The starting design is a helical minibinder of 83 residues, modelled against a bacterial ribosome recycling factor domain-containing protein.

Target sequence: MESTIESLKRDLSTIHAGRVSPSMLDNVKVDYYGNPSPINQVANISTPEPQLLAISPWEKKMIKEIERSLQAANLGFSISNDGNIIRAVTPPFTEKRDVKIM

Starting design: SKEMRFRGAARVPIRALRKAIATGDDDVDEKYEHLLDVLENARDMLKALPDDDPERANALVDRAYRRSKRELERLYREWRAAQ

Structure prediction before any mutation:
């Protein structure tokens, strides 16, 4: 799985510098009734802002398990949970660097 | 598309019910009811998303929902008959 981490770093620096994508969560698995399931199959993932992933579970009861899985994946996001939606924010989110990559 | 996203989401509850049946879980009835709710929630959330052609996109989600619901019902009915 180390090559997956390097691939994610490349995506952040070359393709989506400073901008998040739902695909960054492709490898996150959530325990769903004892079955490891891709997070995008148990929740809607959106990007309301360039540095923010919003995760809205299909089933509200799953929000704690989804949050736990995101934190365990340790992808470097700042995770917050308001009881309805999980917000994942990228820590290195300076807009000035994005301009130089263009 | 909304439809393809719904079909992906619907695989999870169907797989979960199959597994509960195969392993002889004692809560199959309760799981079935909850998994129906999951299909409904996925349908409703996807239909609420903006789309360039919402009437068409939502009709396709509804069609996929009906198909997935029938499959879940079929699995449950078959299990029930074997009890």
């Amino acid at each position: 799985m180390e090559s997956t981490i390097e691939s994610l770093k490349r995506d952040l620096s070359t393709i989506h510098a400073g901008r998040v994508s739902p695909s960054m969560l492709d490898n996150v698995k959530v325990d769903y009734y004892g079955n490891p399931s891709p997070i995008n199959q148990v929740a809607n993932i959106s990007t309301p802002e360039p540095q923010l992933l919003a995760i809205s579970p299909w089933e509200k009861k799953m929000i704690k398990e989804i949050e736990r899985s995101l934190q365990a994946a340790n992808l470097g996001f700042s995770i917050s949970n308001d009881g309805n939606i999980i917000r994942a924010v990228t820590p290195p989110f300076t807009e000035k660097r994005d301009v130089k990559i263009m | 598309s909304k439809e393809m996203r719904f079909r992906g989401a619907a695989r999870v509850p169907i797989r979960a019910l199959r597994k509960a049946i195969a392993t002889g879980d004692d809560d199959v009835d309760e799981k079935y009811e909850h998994l129906l709710d999951v299909l409904e929630n996925a349908r409703d959330m996807l239909k609420a998303l903006p789309d360039d052609d919402p009437e068409r996109a939502n009709a396709l989600v509804d069609r996929a929902y009906r198909r997935s619901k029938r499959e879940l019902e079929r699995l449950y009915r078959e299990w029930r008959a074997a009890q």

The binder meets the target with two helices. On the first, Val12 and Ala16 lie against the target's Tyr32 and Ala9 against its Trp58, while Arg5 and Lys19 form hydrogen bonds. On the second, Lys31 and Leu35 touch the target's Tyr33, Val38 meets its Glu59, and Asn41, Ala42, Met45 and Leu46 gather around its Trp58. All structures and effects described here are predictions, and none rests on measured binding.

## Candidate 1: position 35

Methionine in place of Leu35, on the binder's second helix, is predicted to favor binding. Leucine touches the target's Tyr32 and Tyr33, whereas methionine touches only Tyr33, and the binder's Val12 picks up the target's Ser37. The flexible, unbranched chain may let the helices settle more comfortably. The mutation is kept.

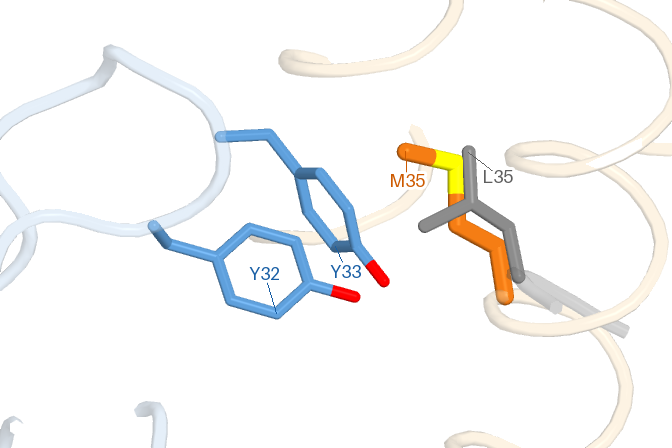
Methionine (orange) in place of Leu35 (gray), with the target's Tyr32 and Tyr33 in blue. Only one of the repeated predictions is pictured each time, with dashes for its possible hydrogen bonds; the discussion ignores those that don't recur across predictions.

## Candidate 2: position 31

The binder with glycine in place of Lys31 is predicted to fall far short of the best design so far. Lysine lies against the target's Tyr33; with glycine, the complex cannot be modelled reliably. Glycine offers the ring no side chain and may also loosen the second helix.

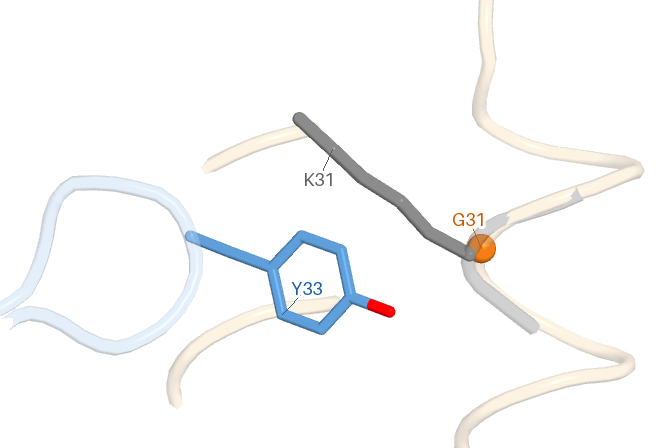
Glycine in place of Lys31, with the target's Tyr33.

## Candidate 3: position 38

For alanine in place of Val38, predicted affinity improves on the best design so far. Both residues touch the target's Glu59, and the binder's Val12 loses the target's Val42. Contacts alone do not explain the gain, but alanine suits a helix better than valine and may crowd the glutamate less. This mutation is carried forward too.

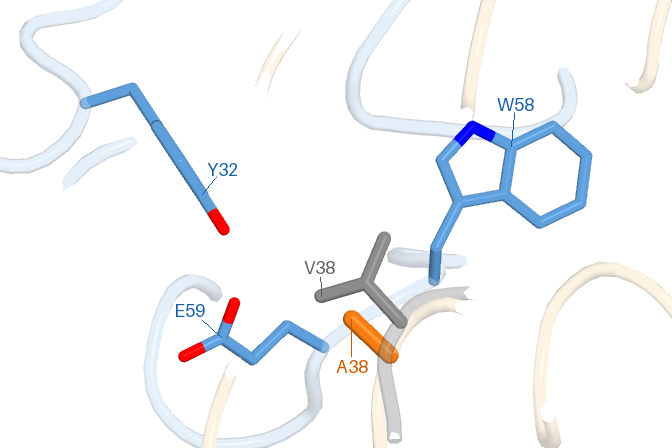
Alanine in place of Val38, with the target's Tyr32, Trp58 and Glu59.

## Candidate 4: position 31

Isoleucine in place of Lys31 weakens predicted binding. The steady contact with the target's Tyr33 disappears, although the binder's Met35 gains Tyr32. In this setting, the shorter, branched side chain seems to reach the ring less readily than lysine.

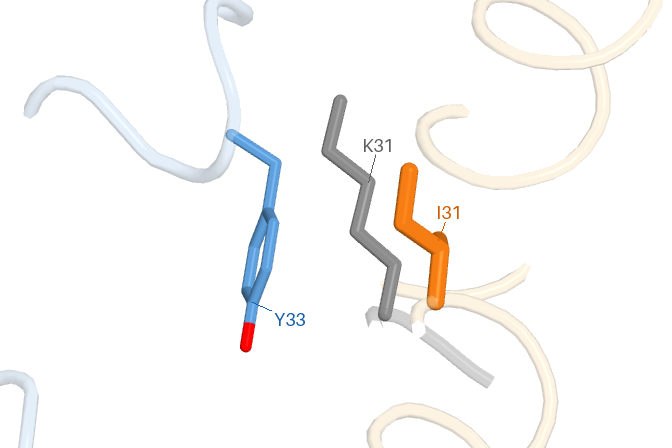
Isoleucine in place of Lys31, with the target's Tyr33.

## Candidate 5: position 42

Leucine in place of Ala42 likely makes a looser binder, going by the prediction. Leucine still touches the target's Trp58, and the binder's Ala9 gains the target's Gln41, but Leu46, one helical turn along, loses Trp58. The added bulk may hold that neighbor away from the ring.

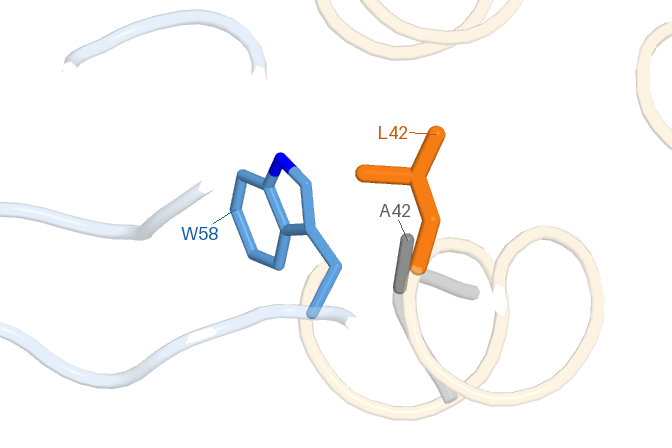
Leucine in place of Ala42, with the target's Trp58.

## Candidate 6: position 15

With tyrosine in place of Arg15, on the first helix, computed affinity holds steady. Arginine has no lasting target contact, while tyrosine reaches Asn35. The binder's Ala38 gains the target's Trp58, and its His34 trades a hydrogen bond to Tyr33 for contact with Glu59. These shifts may cancel, and arginine stays.

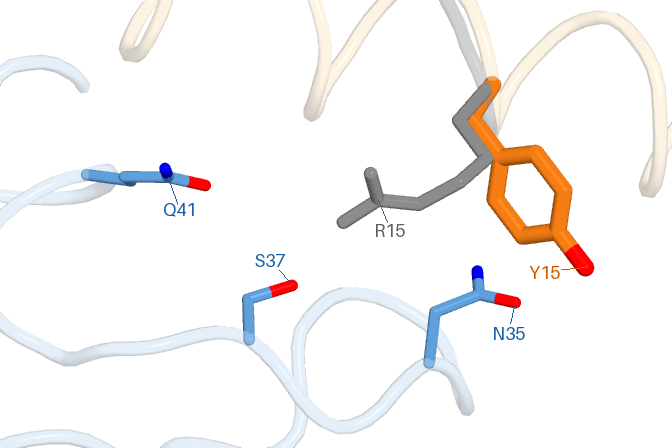
Tyrosine in place of Arg15, with the target's Asn35, Ser37 and Gln41.

## Candidate 7: position 49

Methionine in place of Leu49, in a binder loop, has a neutral predicted influence on binding. Either side chain only grazes the target's Asn44, so the position is probably too peripheral for this swap to matter. Elsewhere, the binder's Met35 gains the target's Tyr32 and His34 loses its hydrogen bond to Tyr33. Leucine is retained.

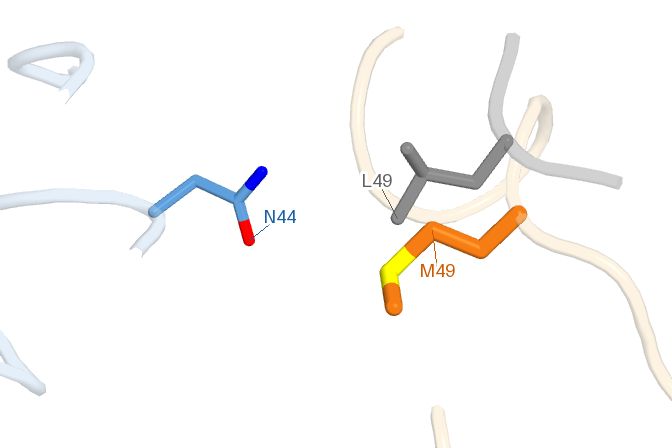
Methionine in place of Leu49, with the target's Asn44.

## Candidate 8: position 34

The binder with arginine in place of His34 is predicted to match the best design so far. Histidine hydrogen-bonds to the target's Tyr33 and Lys61. Arginine still rests against Lys61, but loses both bonds and brings two positive charges close together. A regained contact between the binder's Met35 and the target's Tyr32 may offset that cost. Histidine remains.

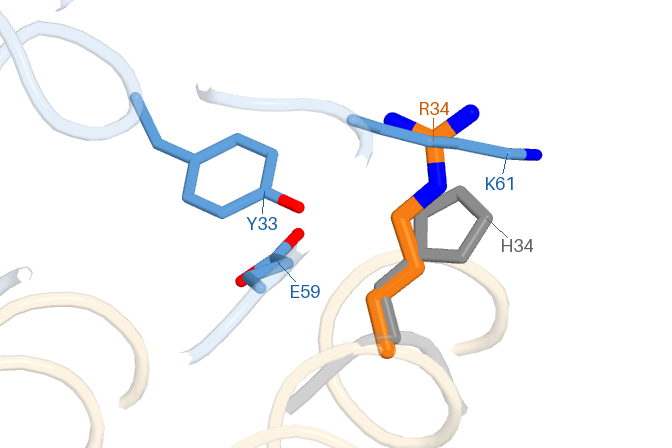
Arginine in place of His34, with the target's Tyr33, Glu59 and Lys61.

## Candidate 9: position 16

For arginine in place of Ala16, the prediction is a steep decline from the best design so far. Alanine sits against the target's Tyr32, and with arginine no dependable binding arrangement emerges. A space that suits a methyl group probably cannot take a long, charged chain.

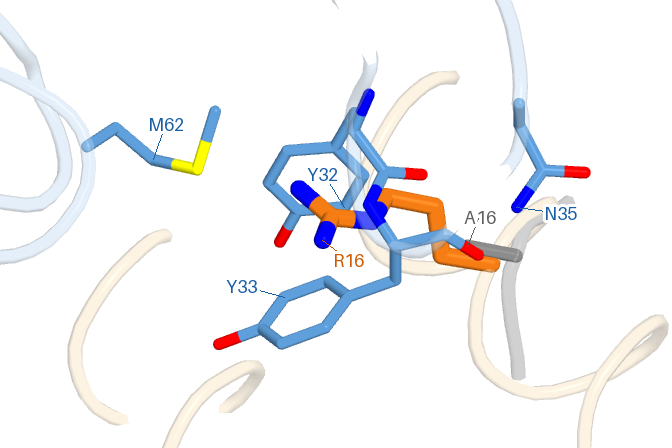
Arginine in place of Ala16, laid onto the earlier design's pose, with the target's Tyr32, Tyr33, Asn35 and Met62.

## Candidate 10: position 5

Methionine in place of Arg5 is expected to weaken binding. Arginine hydrogen-bonds to the target's Asn44, which methionine merely brushes. Methionine is long too, but its side chain cannot donate a hydrogen bond, suggesting that the polar tip is what matters here.

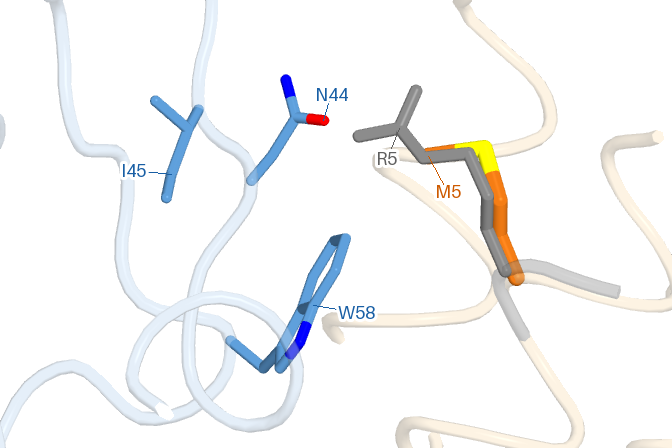
Methionine in place of Arg5, with the target's Asn44, Ile45 and Trp58.

## Candidate 11: position 13

Methionine in place of Pro13 likely makes a much tighter binder, according to the prediction. Proline touches only the target's Tyr32, while methionine spans Tyr32 and Trp58. The binder's Met35 also gains Tyr32, and Ala38 gains Trp58. A flexible, nonpolar chain plausibly fills the space between the two rings, and removing proline may steady the first helix. The mutation joins those at positions 35 and 38.

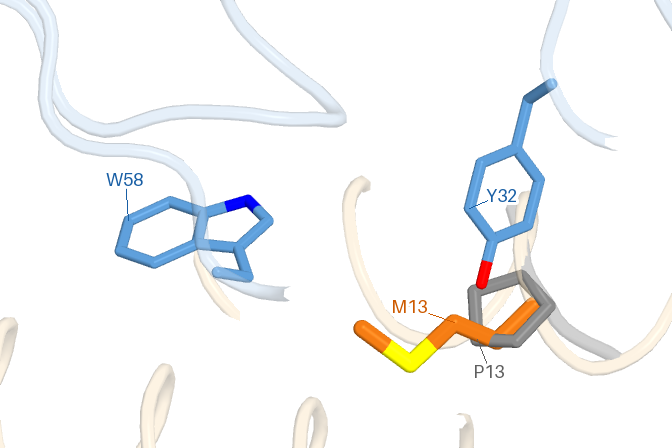
Methionine in place of Pro13, with the target's Tyr32 and Trp58.

## Candidate 12: position 31

With leucine in place of Lys31, predicted affinity goes down. Leucine keeps the contact with the target's Tyr33, and the binder's His34 gains a hydrogen bond to Lys61. However, the binder's Val12 loses the target's Ser37, and Ala38 loses Trp58. Simply touching the tyrosine appears insufficient to replace lysine.

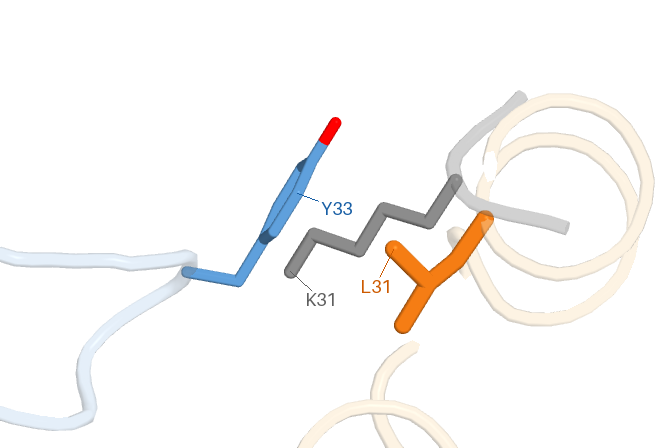
Leucine in place of Lys31, with the target's Tyr33.

## Candidate 13: position 46

Tyrosine in place of Leu46 is predicted to disfavor binding strongly. Both residues touch the target's Trp58, so the contacts do not account for the drop. A rigid ring with a polar hydroxyl may fit poorly where leucine lies between the tryptophan and the rest of the binder.

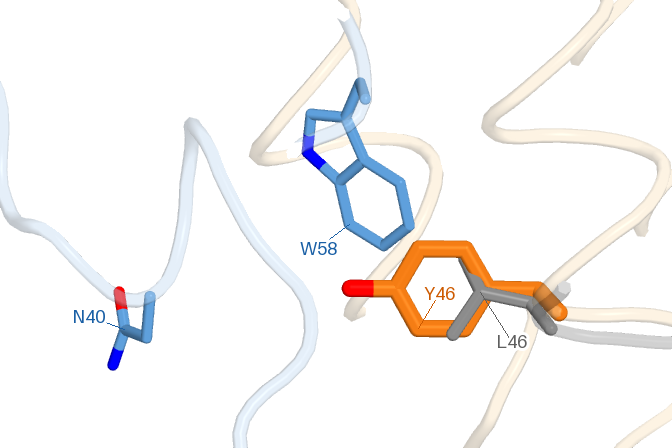
Tyrosine in place of Leu46, with the target's Asn40 and Trp58.

## Candidate 14: position 13

The binder with serine in place of Met13 is expected to underperform the best design so far. Serine hydrogen-bonds to the target's Tyr32 but gives up methionine's nonpolar contact with both Tyr32 and Trp58. Since serine also avoids proline's backbone strain, the result suggests that methionine's side chain contributes in its own right.

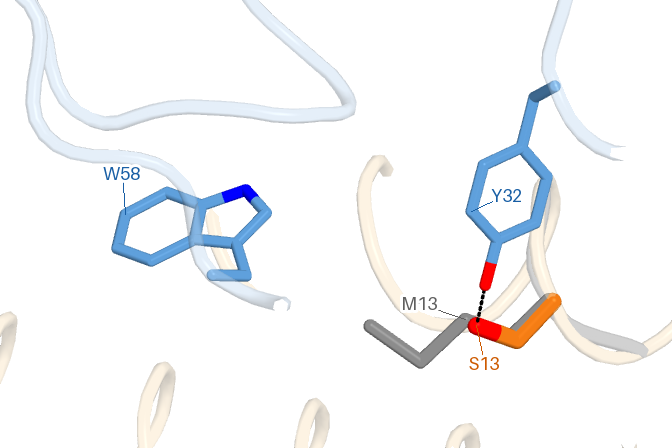
Serine in place of Met13, with the target's Tyr32 and Trp58.

## Candidate 15: position 13

For arginine in place of Met13, computed affinity drops sharply below the best design so far. Arginine touches the target's Tyr32, hydrogen-bonds to it and to the backbone of Gln41, and forms a salt bridge with Glu59. Yet it loses Trp58, as do the binder's Ala9 and Ala38. The polar bonds apparently cannot repay the cost of burying a charge and disturbing the fit around the tryptophan.

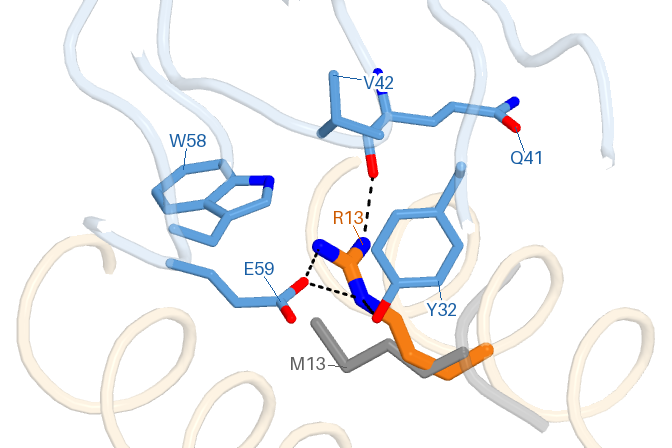
Arginine in place of Met13, with the target's Tyr32, Gln41, Val42, Trp58 and Glu59.

## Candidate 16: position 31

Isoleucine in place of Lys31, now in a binder carrying Met13, leaves predicted binding about unchanged. This time isoleucine holds the target's Tyr33, though the binder's Val12 loses Ser37 and Ala38 loses Trp58. Leucine shows the same losses and fares worse, a difference the contacts leave unexplained. A mutation's effect can evidently depend on its surroundings. Lysine stays.

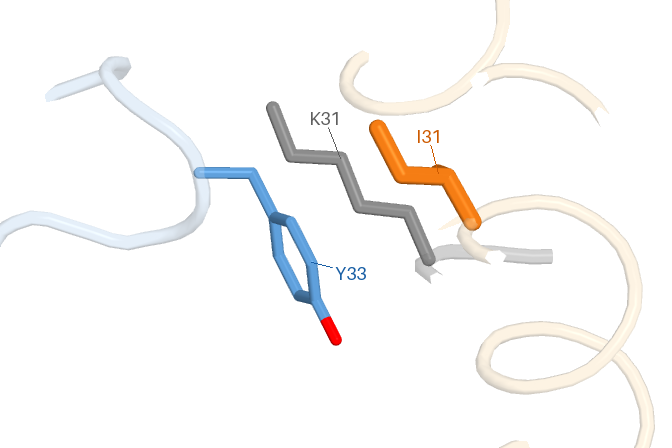
Isoleucine in place of Lys31, with the target's Tyr33.

## Candidate 17: position 45

Isoleucine in place of Met45 is predicted to make the binder neither tighter nor looser. It preserves the contact with the target's Trp58 and adds one with Asn44. Either nonpolar side chain seems to cover the tryptophan adequately, and methionine is retained.

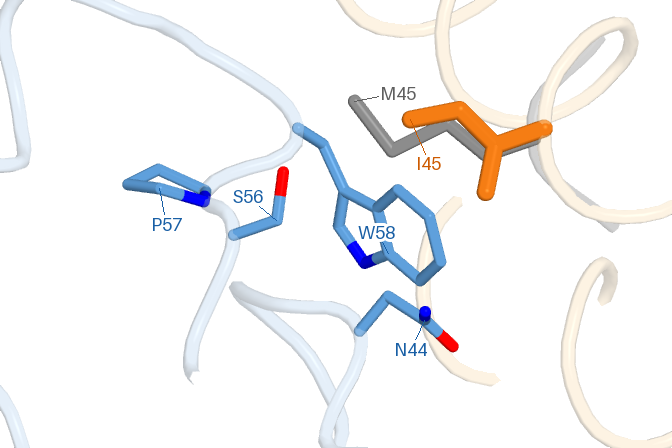
Isoleucine in place of Met45, with the target's Asn44, Ser56, Pro57 and Trp58.

## What the target wants

The best design overall is candidate 11, with methionine in place of Pro13 and Leu35, and alanine in place of Val38. Its interface is modelled with confidence, and it is predicted to bind far better than the starting design.

Final design: SKEMRFRGAARVMIRALRKAIATGDDDVDEKYEHMLDALENARDMLKALPDDDPERANALVDRAYRRSKRELERLYREWRAAQ

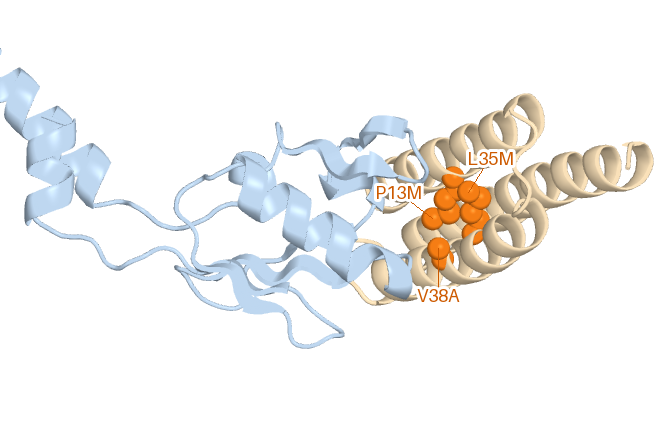
The final complex, with the target in pale blue, the binder in pale orange and the side chains that differ from the start as orange spheres.

The predictions favor close nonpolar coverage of the target's Tyr32, Tyr33 and Trp58. On the binder, that means methionine at 13 to link Tyr32 with Trp58, methionine at 35 against both tyrosines, and small alanines at 16, 38 and 42. Around the tryptophan, leucine suits position 46, while methionine or isoleucine serves at 45.

Among the polar residues, the predictions favor keeping Arg5 for its hydrogen bond to the target's Asn44, and Lys31 beside Tyr33, where no tested replacement does better. The final model also has the binder's Lys19 and Asn41 bonded to the target's backbone and Glu30 paired with its Lys61, though these go untested. Positions 15, 34 and 49 tolerate the swaps tried without benefit.

The predictions argue against extra bulk at 16, 42 and 46, glycine at 31, and polar or charged side chains at 13, even ones that add hydrogen bonds or a salt bridge.